Designing a minibinder against an Acetobacter cobalamin biosynthesis protein

Target sequence: MKFYRTIAGLGWNSHATAEQAVHIVQEMMCHYGVVNLTCLAVPAFKTSRQLAGDVAARLDVPLCWVNDAELADIQPLCLTYSDVARRLTGFASVAEGCALVAAGAEAQLYGPGQKHGGIVCALAGGKKA

Starting binder sequence: SEEAERLYDKFANHPEFRSAMQRFFAGYGNDEELKPLLESFEDMLEDVVEAQKKGKSLDEILKIIEKFLQDNKDFFTKEEIKQLYNAMKKVVQ

Backbone model:
Amino acid sequence: MKFYRTIAGLGWNSHATAEQAVHIVQEMMCHYGVVNLTCLAVPAFKTSRQLAGDVAARLDVPLCWVNDAELADIQPLCLTYSDVARRLTGFASVAEGCALVAAGAEAQLYGPGQKHGGIVCALAGGKKA
Amino acid sequence: SEEAERLYDKFANHPEFRSAMQRFFAGYGNDEELKPLLESFEDMLEDVVEAQKKGKSLDEILKIIEKFLQDNKDFFTKEEIKQLYNAMKKVVQ
């Protein structure tokens, strides 16, 4: 299976650190045999841009901001589902949604989002730029 | 109850409460971890509805909210508790 775009999507809470995020992204890349990322995809509704910028700089990849409409539209394709989060926010999976949106055409998740500390990370691949 | 479901929607549609919840839930990946919090929140909603029906004061209703936050303090930072309290107060005023 060949992907031209490989995306790490993140969601995080106020407990999160940049170290936690870099750790889980690199661990998931190792687990799935991913060598390079096209970008780090993050939700546009996050007000703290410093965490996203710090992680992207450490991973040496550009940021891709995923807006609310895109994130909502992609939710049916997510593997992980939180009914509590959906009822309270409208989003069942932020990390998976961000990765899928940024991966683009024929987007596929490598697997369900994984949590480490205050971070949820998902990897997705897309076949076209 | 039907009244509790309407109050749930009032919280979920309030901009400050919704924003706080989006920030909080972005770092959680499944319902099992959060199920006790949801159940506690639903219990709080029924208590608020009952207090409103009995004509309890705003102060008495706010104590119900404070108890909810105290009972669930392990889910939140101190800053998140402050943000949630302020948002929840606006919803019930």

All structures and changes in binding described here are computed predictions, not laboratory measurements.

1. Problem: The starting binder is the first reference. Is D31L/E80Q a predicted gain, loss, or wash? Solution: A loss. The changes remove negative charges from binder helices 3 and 5. Neither design can be placed reliably on the target, so contacts cannot explain the result.

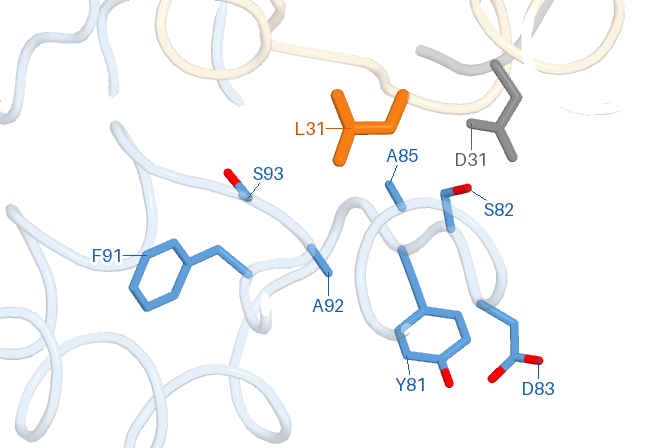
D31L is shown near target Ser82, Asp83 and Ala85, with the old side chain gray, the new one orange and target residues blue. Each close-up shows one of several predicted models, with close polar atoms joined by dashes; the description keeps to bonds found in a majority of the models.

2. Problem: Does F17D/G29Q sacrifice predicted binding strength? Solution: Yes. An acid replaces an aromatic ring in binder helix 2, and the following loop trades a flexible glycine for glutamine. The binding geometry remains uncertain, and either change could be responsible.

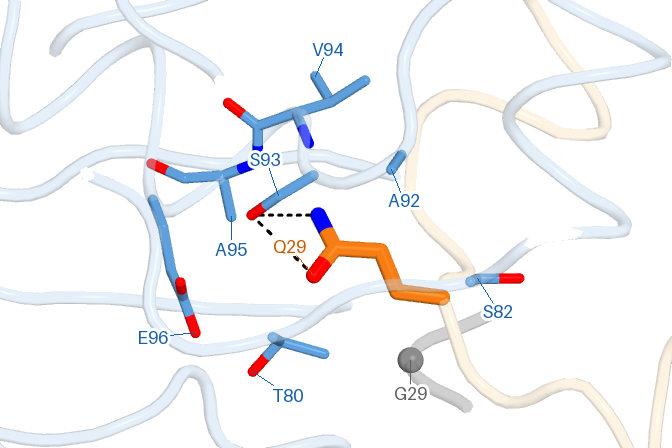
G29Q is shown with target Thr80, Ser82 and Val94.

3. Problem: What would you expect from applying Y8A/F25Y to the binder? Solution: Expect weaker binding. Binder helix 1 loses an aromatic side chain, while a ring on helix 2 gains a hydroxyl. Without a dependable model of the complex, the cause stays open.

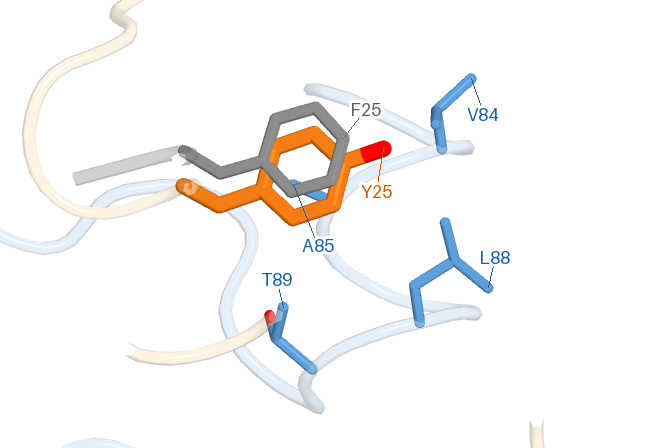
F25Y appears beside target Val84, Ala85, Leu88 and Thr89.

4. Problem: A quick check on R18D/E80K: gain, loss, or wash? Solution: A predicted loss. This candidate reverses a positive charge on binder helix 2 and a negative one on helix 5. It still has no clear placement from which to read contacts.

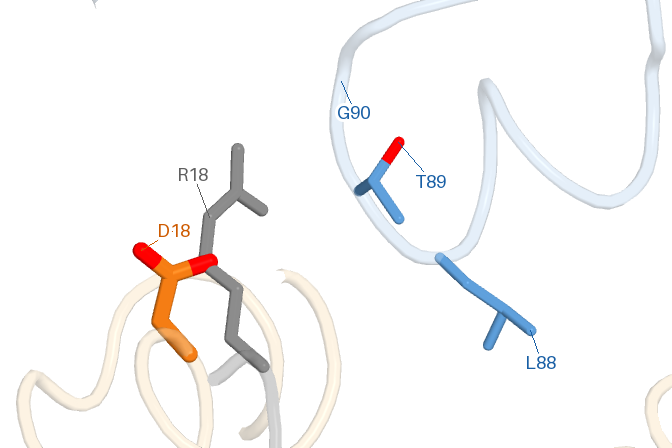
R18D is drawn with target Leu88, Thr89 and Gly90.

5. Problem: Does Q22S/F25G give up binding strength? Solution: Yes, the prediction is weaker. Both changes shrink side chains on binder helix 2. Glycine removes a hydrophobic surface and may loosen the helix, but there are no trustworthy contacts to support an explanation.

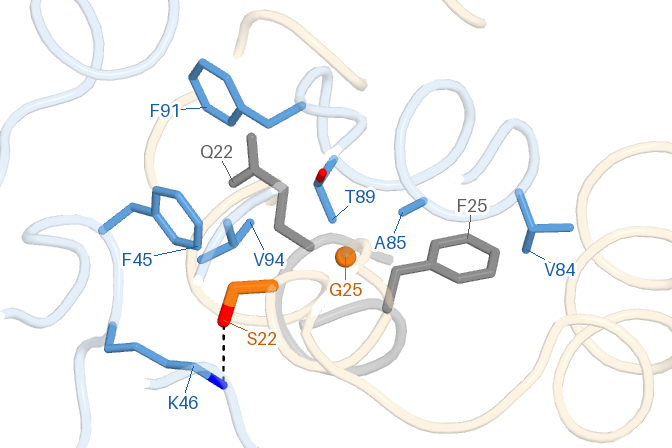
Q22S/F25G is shown near target Phe45, Val84 and Thr89.

6. Problem: What should happen with R18H alone? Solution: Binding is expected to weaken. A long, positive side chain on binder helix 2 becomes a shorter, mostly neutral ring. Arginine is preferred here, although the unsettled geometry does not reveal why.

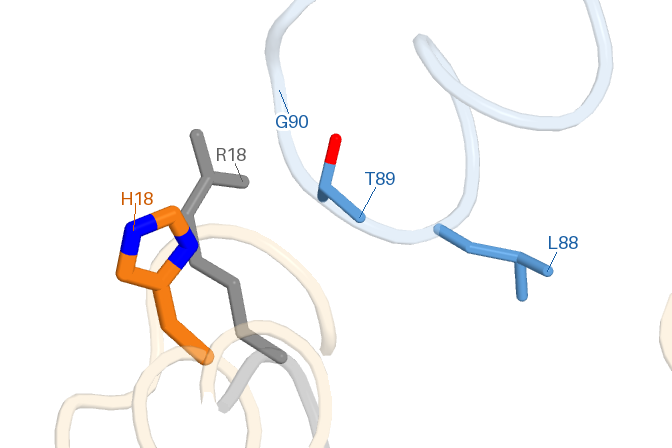
R18H appears alongside target Leu88, Thr89 and Gly90.

7. Problem: Is D31Y a gain, a loss, or a wash? Solution: A predicted wash. The candidate does take up a defined position, with Tyr31 of binder helix 3 resting against target Ser82 and Ala85. That brings no clear advantage, so the start remains the reference.

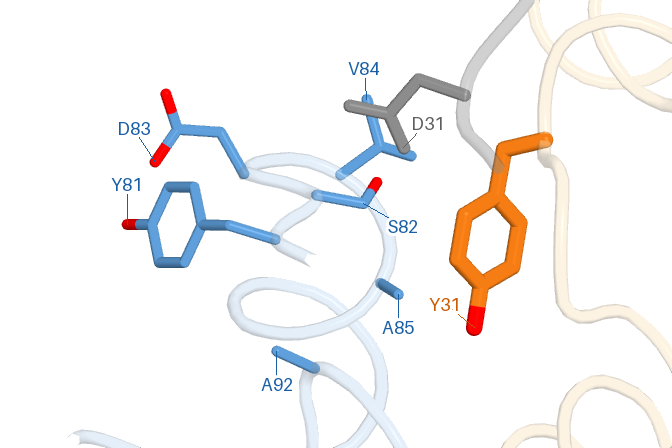
D31Y is drawn near target Ser82, Val84 and Ala85.

8. Problem: Does E5R cost binding strength? Solution: Yes, in the prediction. The change turns a negative charge on binder helix 1 positive. Repulsion from target Arg87 is a possible reason, though neither design is positioned firmly enough to establish it.

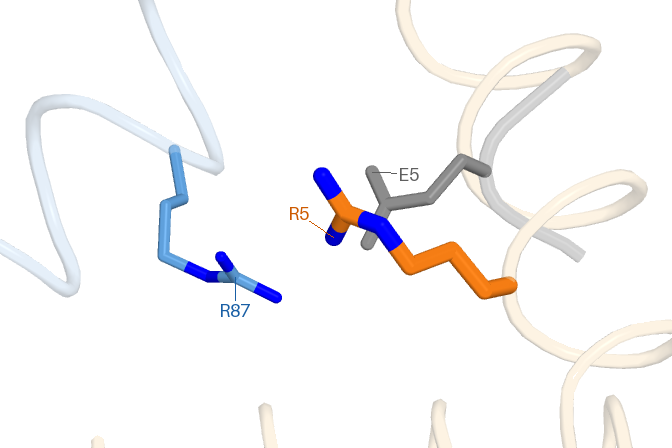
E5R is shown with target Arg87.

9. Problem: What would you expect if the binder carried R23D? Solution: Expect stronger binding, probably. Where the reference has no settled position, this candidate docks with Asp23, on binder helix 2, forming a salt bridge and a backbone hydrogen bond to target Lys46. The old arginine plausibly repels that lysine. R23D is carried forward in the new reference.

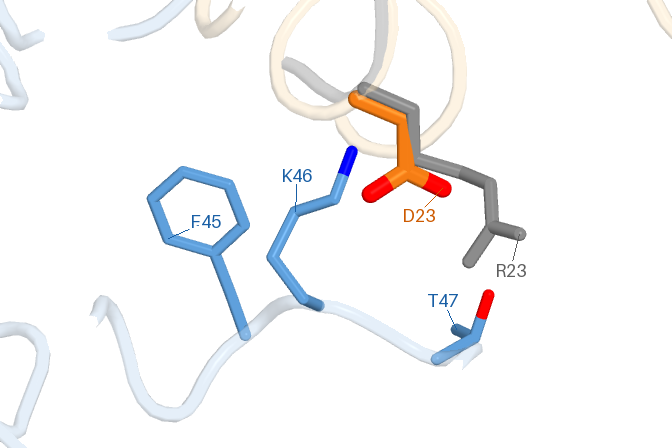
R23D appears beside target Phe45, Lys46 and Thr47.

10. Problem: A quick check on Y8F/D23I: gain, loss, or wash? Solution: A predicted wash, so the reference stays. On binder helix 1, Phe8 lies against target Arg87 and Leu88 just as tyrosine does. Binder Ile23 loses the salt bridge to target Lys46 but keeps the backbone hydrogen bond. This suggests that removing arginine accounts for much of the benefit of R23D, although Y8F could be masking a cost.

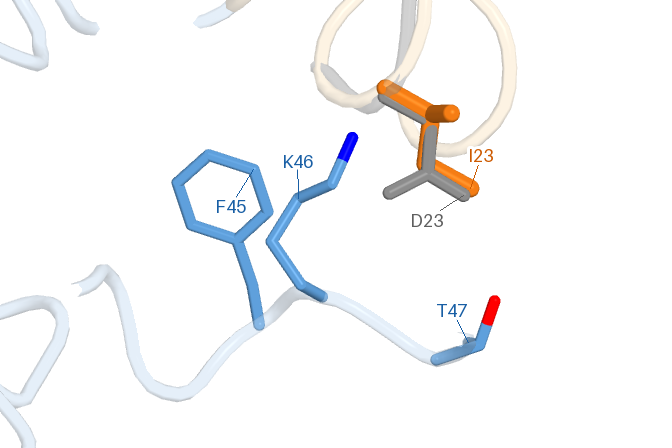
D23I is drawn with target Phe45, Lys46 and Thr47.

11. Problem: Does F75L/T77K sacrifice binding strength? Solution: No, predicted strength is preserved. Position 75 on binder helix 4 only grazes target His15 with either side chain. In the next loop, Lys77 turns threonine's faint contacts into a hydrogen bond to the backbone of target Ser14 and packing against His15. Binder Leu38 also gains contact with target Arg87. The extra contacts yield no clear benefit, and neither change is kept.

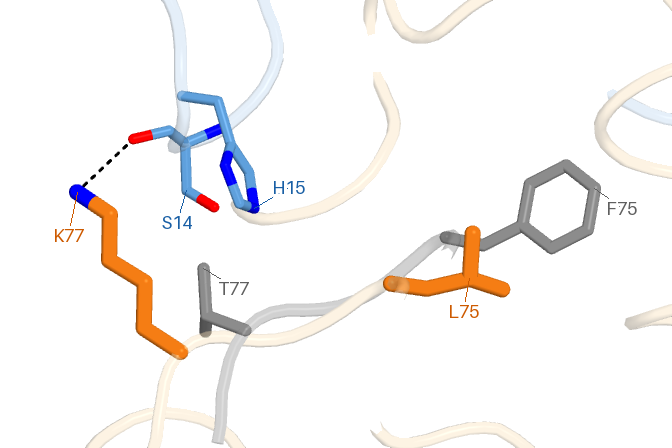
F75L/T77K is shown near target Ser14 and His15.

12. Problem: How would you expect G27S/E33T to fare against the target? Solution: Expect much weaker binding, with no reliable docking. In the reference, Gly27 of binder helix 2 lightly brushes target residues including Gly11, Trp12, Asn13 and Val120, and Glu33 of binder helix 3 forms a salt bridge with target Lys115. Serine may crowd a close approach, and threonine cannot supply the charge. Their effects are not separated.

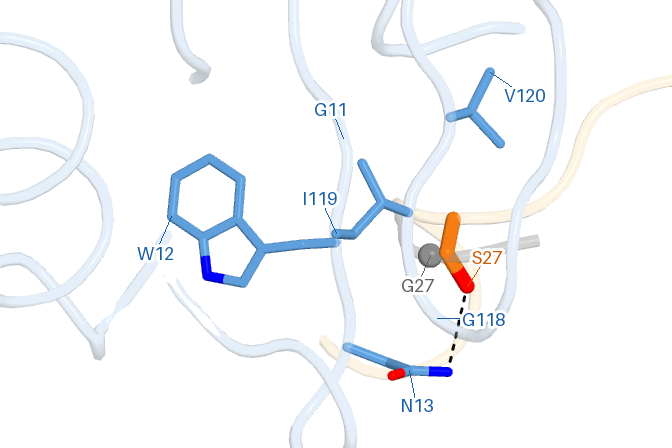
G27S appears among target Gly11, Trp12, Asn13 and Val120.

13. Problem: Is M21Y a gain, a loss, or a wash? Solution: A large predicted loss. Met21 on binder helix 2 sits against target Leu88, and with tyrosine there the complex becomes uncertain. The rigid, bulky ring probably fits poorly in a space that accommodates flexible methionine.

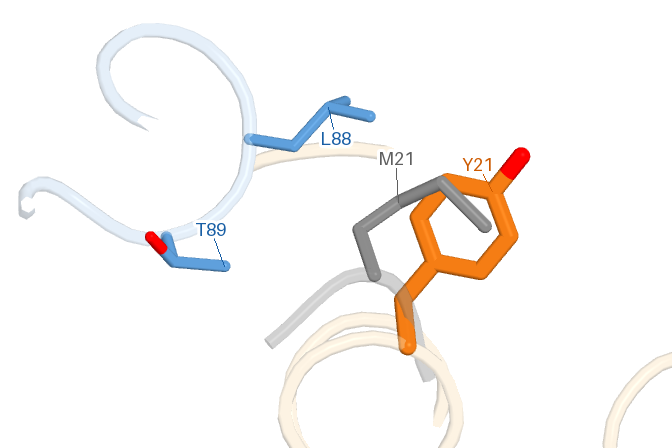
M21Y is drawn beside target Leu88 and Thr89.

14. Problem: Does L38G give up binding strength? Solution: No, predicted strength improves. Leu38 on binder helix 3 presses against target Val84, which glycine hardly reaches, but binder Phe17 and Phe41 now both meet target Leu88. Removing bulk may let these rings settle against the target's helix. L38G joins the reference.

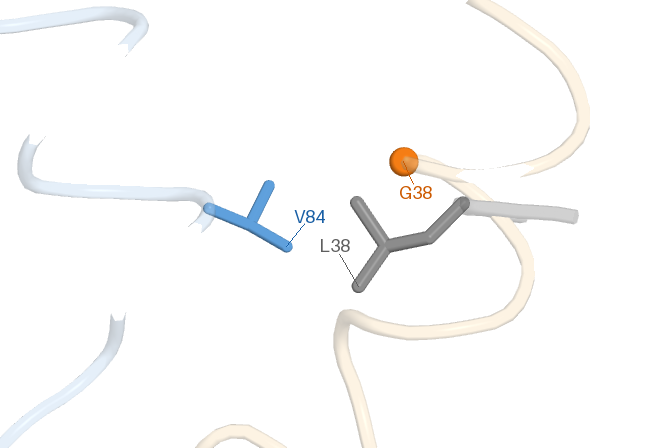
L38G is shown with target Val84.

15. Problem: What would you expect from F24I/G29L? Solution: Expect much stronger binding. Position 24 on binder helix 2 stays marginal, skimming target Asn13 before and both Trp12 and Asn13 afterward. In the binder loop, Leu29 replaces glycine's glancing contacts with packing against target Thr80, Gly113, Lys115 and Val120. Binder Gly27 gains backbone hydrogen bonds to target Asn13 and Lys115, while binder Ala12 gains contact with target Leu88 and binder Met21 loses it. Leucine filling an open patch is the likeliest explanation, but it is not tried alone. Both changes are carried forward.

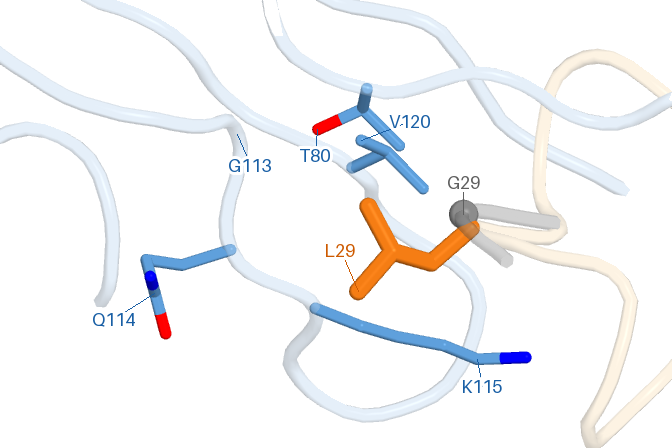
G29L appears with target Thr80, Gly113, Lys115 and Val120.

16. Problem: A quick check on D23H/A26S: gain, loss, or wash? Solution: A predicted loss. On binder helix 2, His23 reaches target Phe45 and Arg49 but gives up aspartate's salt bridge to Lys46 and hydrogen bonds to Thr47. Binder Ser26 adds hydrogen bonds to target Lys46 and the Trp12 backbone. Nearby, binder Gly27 loses its bonds to target Asn13 and Lys115, and binder Leu29 parts from target Val120. The new contacts apparently fail to repay those lost.

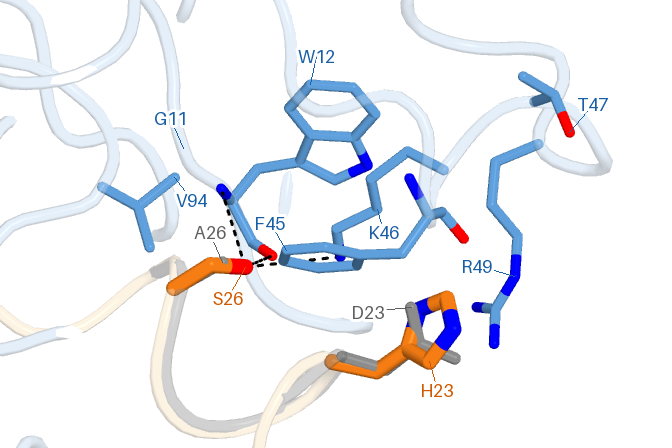
D23H/A26S is drawn with target Trp12, Phe45, Lys46, Thr47 and Arg49.

17. Problem: Does F25L/D74N sacrifice binding strength? Solution: No, computed binding improves. On binder helix 2, Leu25 keeps phenylalanine's contacts with target Leu88 and Thr89 and drops those with Val84 and Ala85. Position 74 on binder helix 4 loses its charge and still only brushes target His15. Binder Ala12 also leaves target Leu88, and binder Gly27 loses its bond to target Asn13. Leucine may fit more comfortably, but the contacts do not explain the gain. Both changes enter the reference.

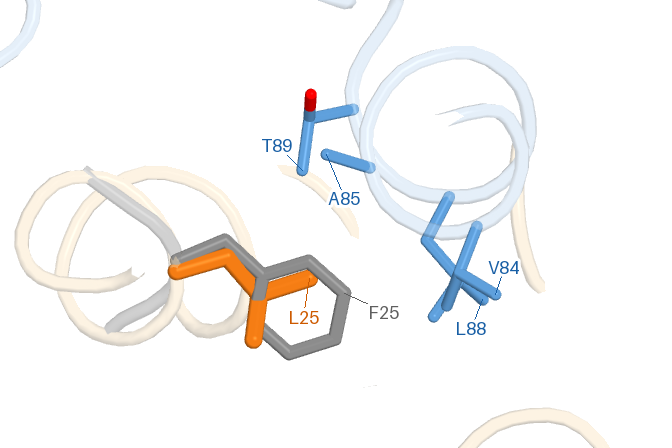
F25L is shown beside target Val84, Ala85, Leu88 and Thr89.

18. Problem: What should happen when D23M/E80R is applied? Solution: Expect far weaker binding, and a binder that can no longer be placed with confidence. Methionine cannot reproduce the polar side-chain bonds from binder Asp23 to target Lys46 and Thr47. On binder helix 5, arginine replaces Glu80, a hydrogen-bond partner of target Ser14. Since isoleucine is tolerated at position 23 in candidate 10, losing aspartate may not be the whole cause.

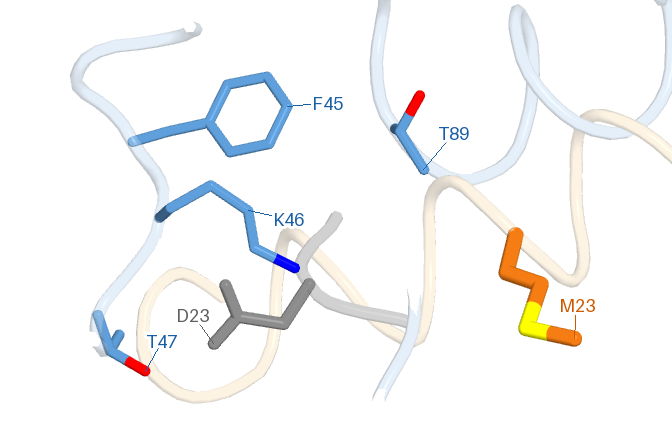
D23M is overlaid on the reference's pose near target Phe45, Lys46 and Thr47.

19. Problem: Is A26S alone a gain, a loss, or a wash? Solution: A predicted wash, and it is not kept. On binder helix 2, serine retains alanine's backbone bond to target Trp12 and contact with Phe45, trades Gly11 for Val94, and adds hydrogen bonds to Lys46 and the Trp12 backbone. Binder Gly27 loses its bond to target Lys115, perhaps offsetting the additions. This points to D23H as the likelier liability in candidate 16, although the references differ.

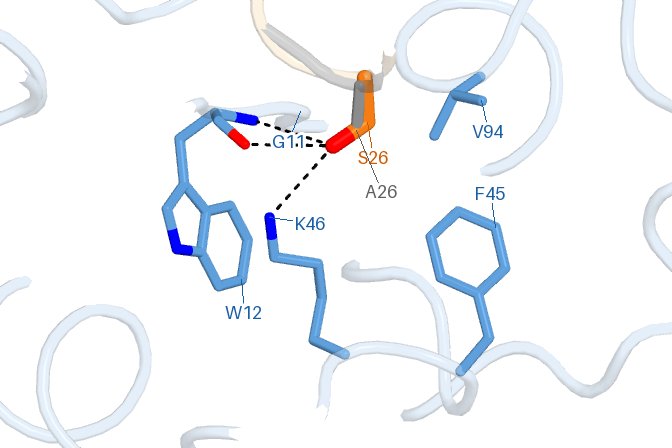
A26S appears among target Gly11, Trp12, Phe45, Lys46 and Val94.

The best design overall is candidate 17, which carries R23D/F24I/F25L/G29L/L38G/D74N. It has a confidently modelled interface and is predicted to bind far better than the start.

Final binder sequence: SEEAERLYDKFANHPEFRSAMQDILAGYLNDEELKPLGESFEDMLEDVVEAQKKGKSLDEILKIIEKFLQDNKNFFTKEEIKQLYNAMKKVVQ

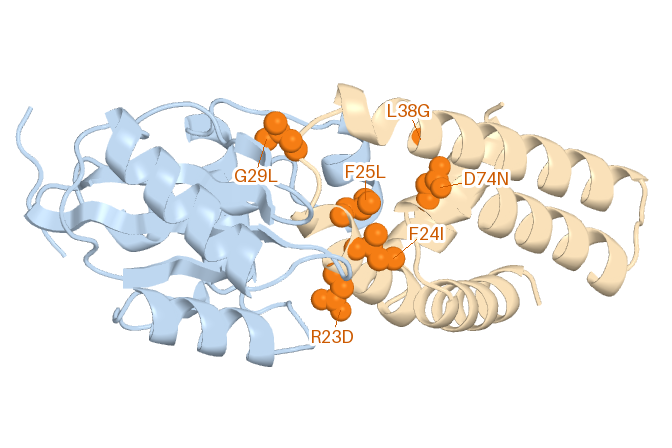
The final complex is shown with the target pale blue, the binder pale orange and side chains that differ from the start as orange spheres.

The predictions favor a binder that lays helix 2 and the following loop against the target, supported by helices 1 and 3. Hydrophobic side chains cover the target's helix: binder Tyr8, Phe17, Leu25 and Phe41 gather around target Leu88, and binder Leu34 meets target Val84. Size appears to matter, with glycine preferred to leucine at binder position 38 and methionine to tyrosine at 21. Binder Leu29 covers target Thr80, Gly113 and Val120, although its benefit, like that of Leu25, is seen only alongside a second change.

Around this packing, the predictions favor acids facing the target's positive charges: binder Glu5 and Asp9 at target Arg87, binder Asp23 at target Lys46, and binder Glu33 at target Lys115. Hydrogen bonds link binder Arg18 and Gln22 to the backbone of target Thr89, binder Asp31 to target Ser82, and binder Glu80 to target Ser14. Small residues, alanine or serine at binder position 26 and glycine at 27, appear to let the backbone approach target Trp12 and Lys115.

The predictions disfavor arginine at binder positions 5 and 23, histidine at 18 and tyrosine at 21. Paired changes also suggest caution about histidine at 23, enlarging Gly27, or removing the acids at 33 and 80. Fit and charge seem to be better guides than added contacts, which can leave predicted binding unchanged.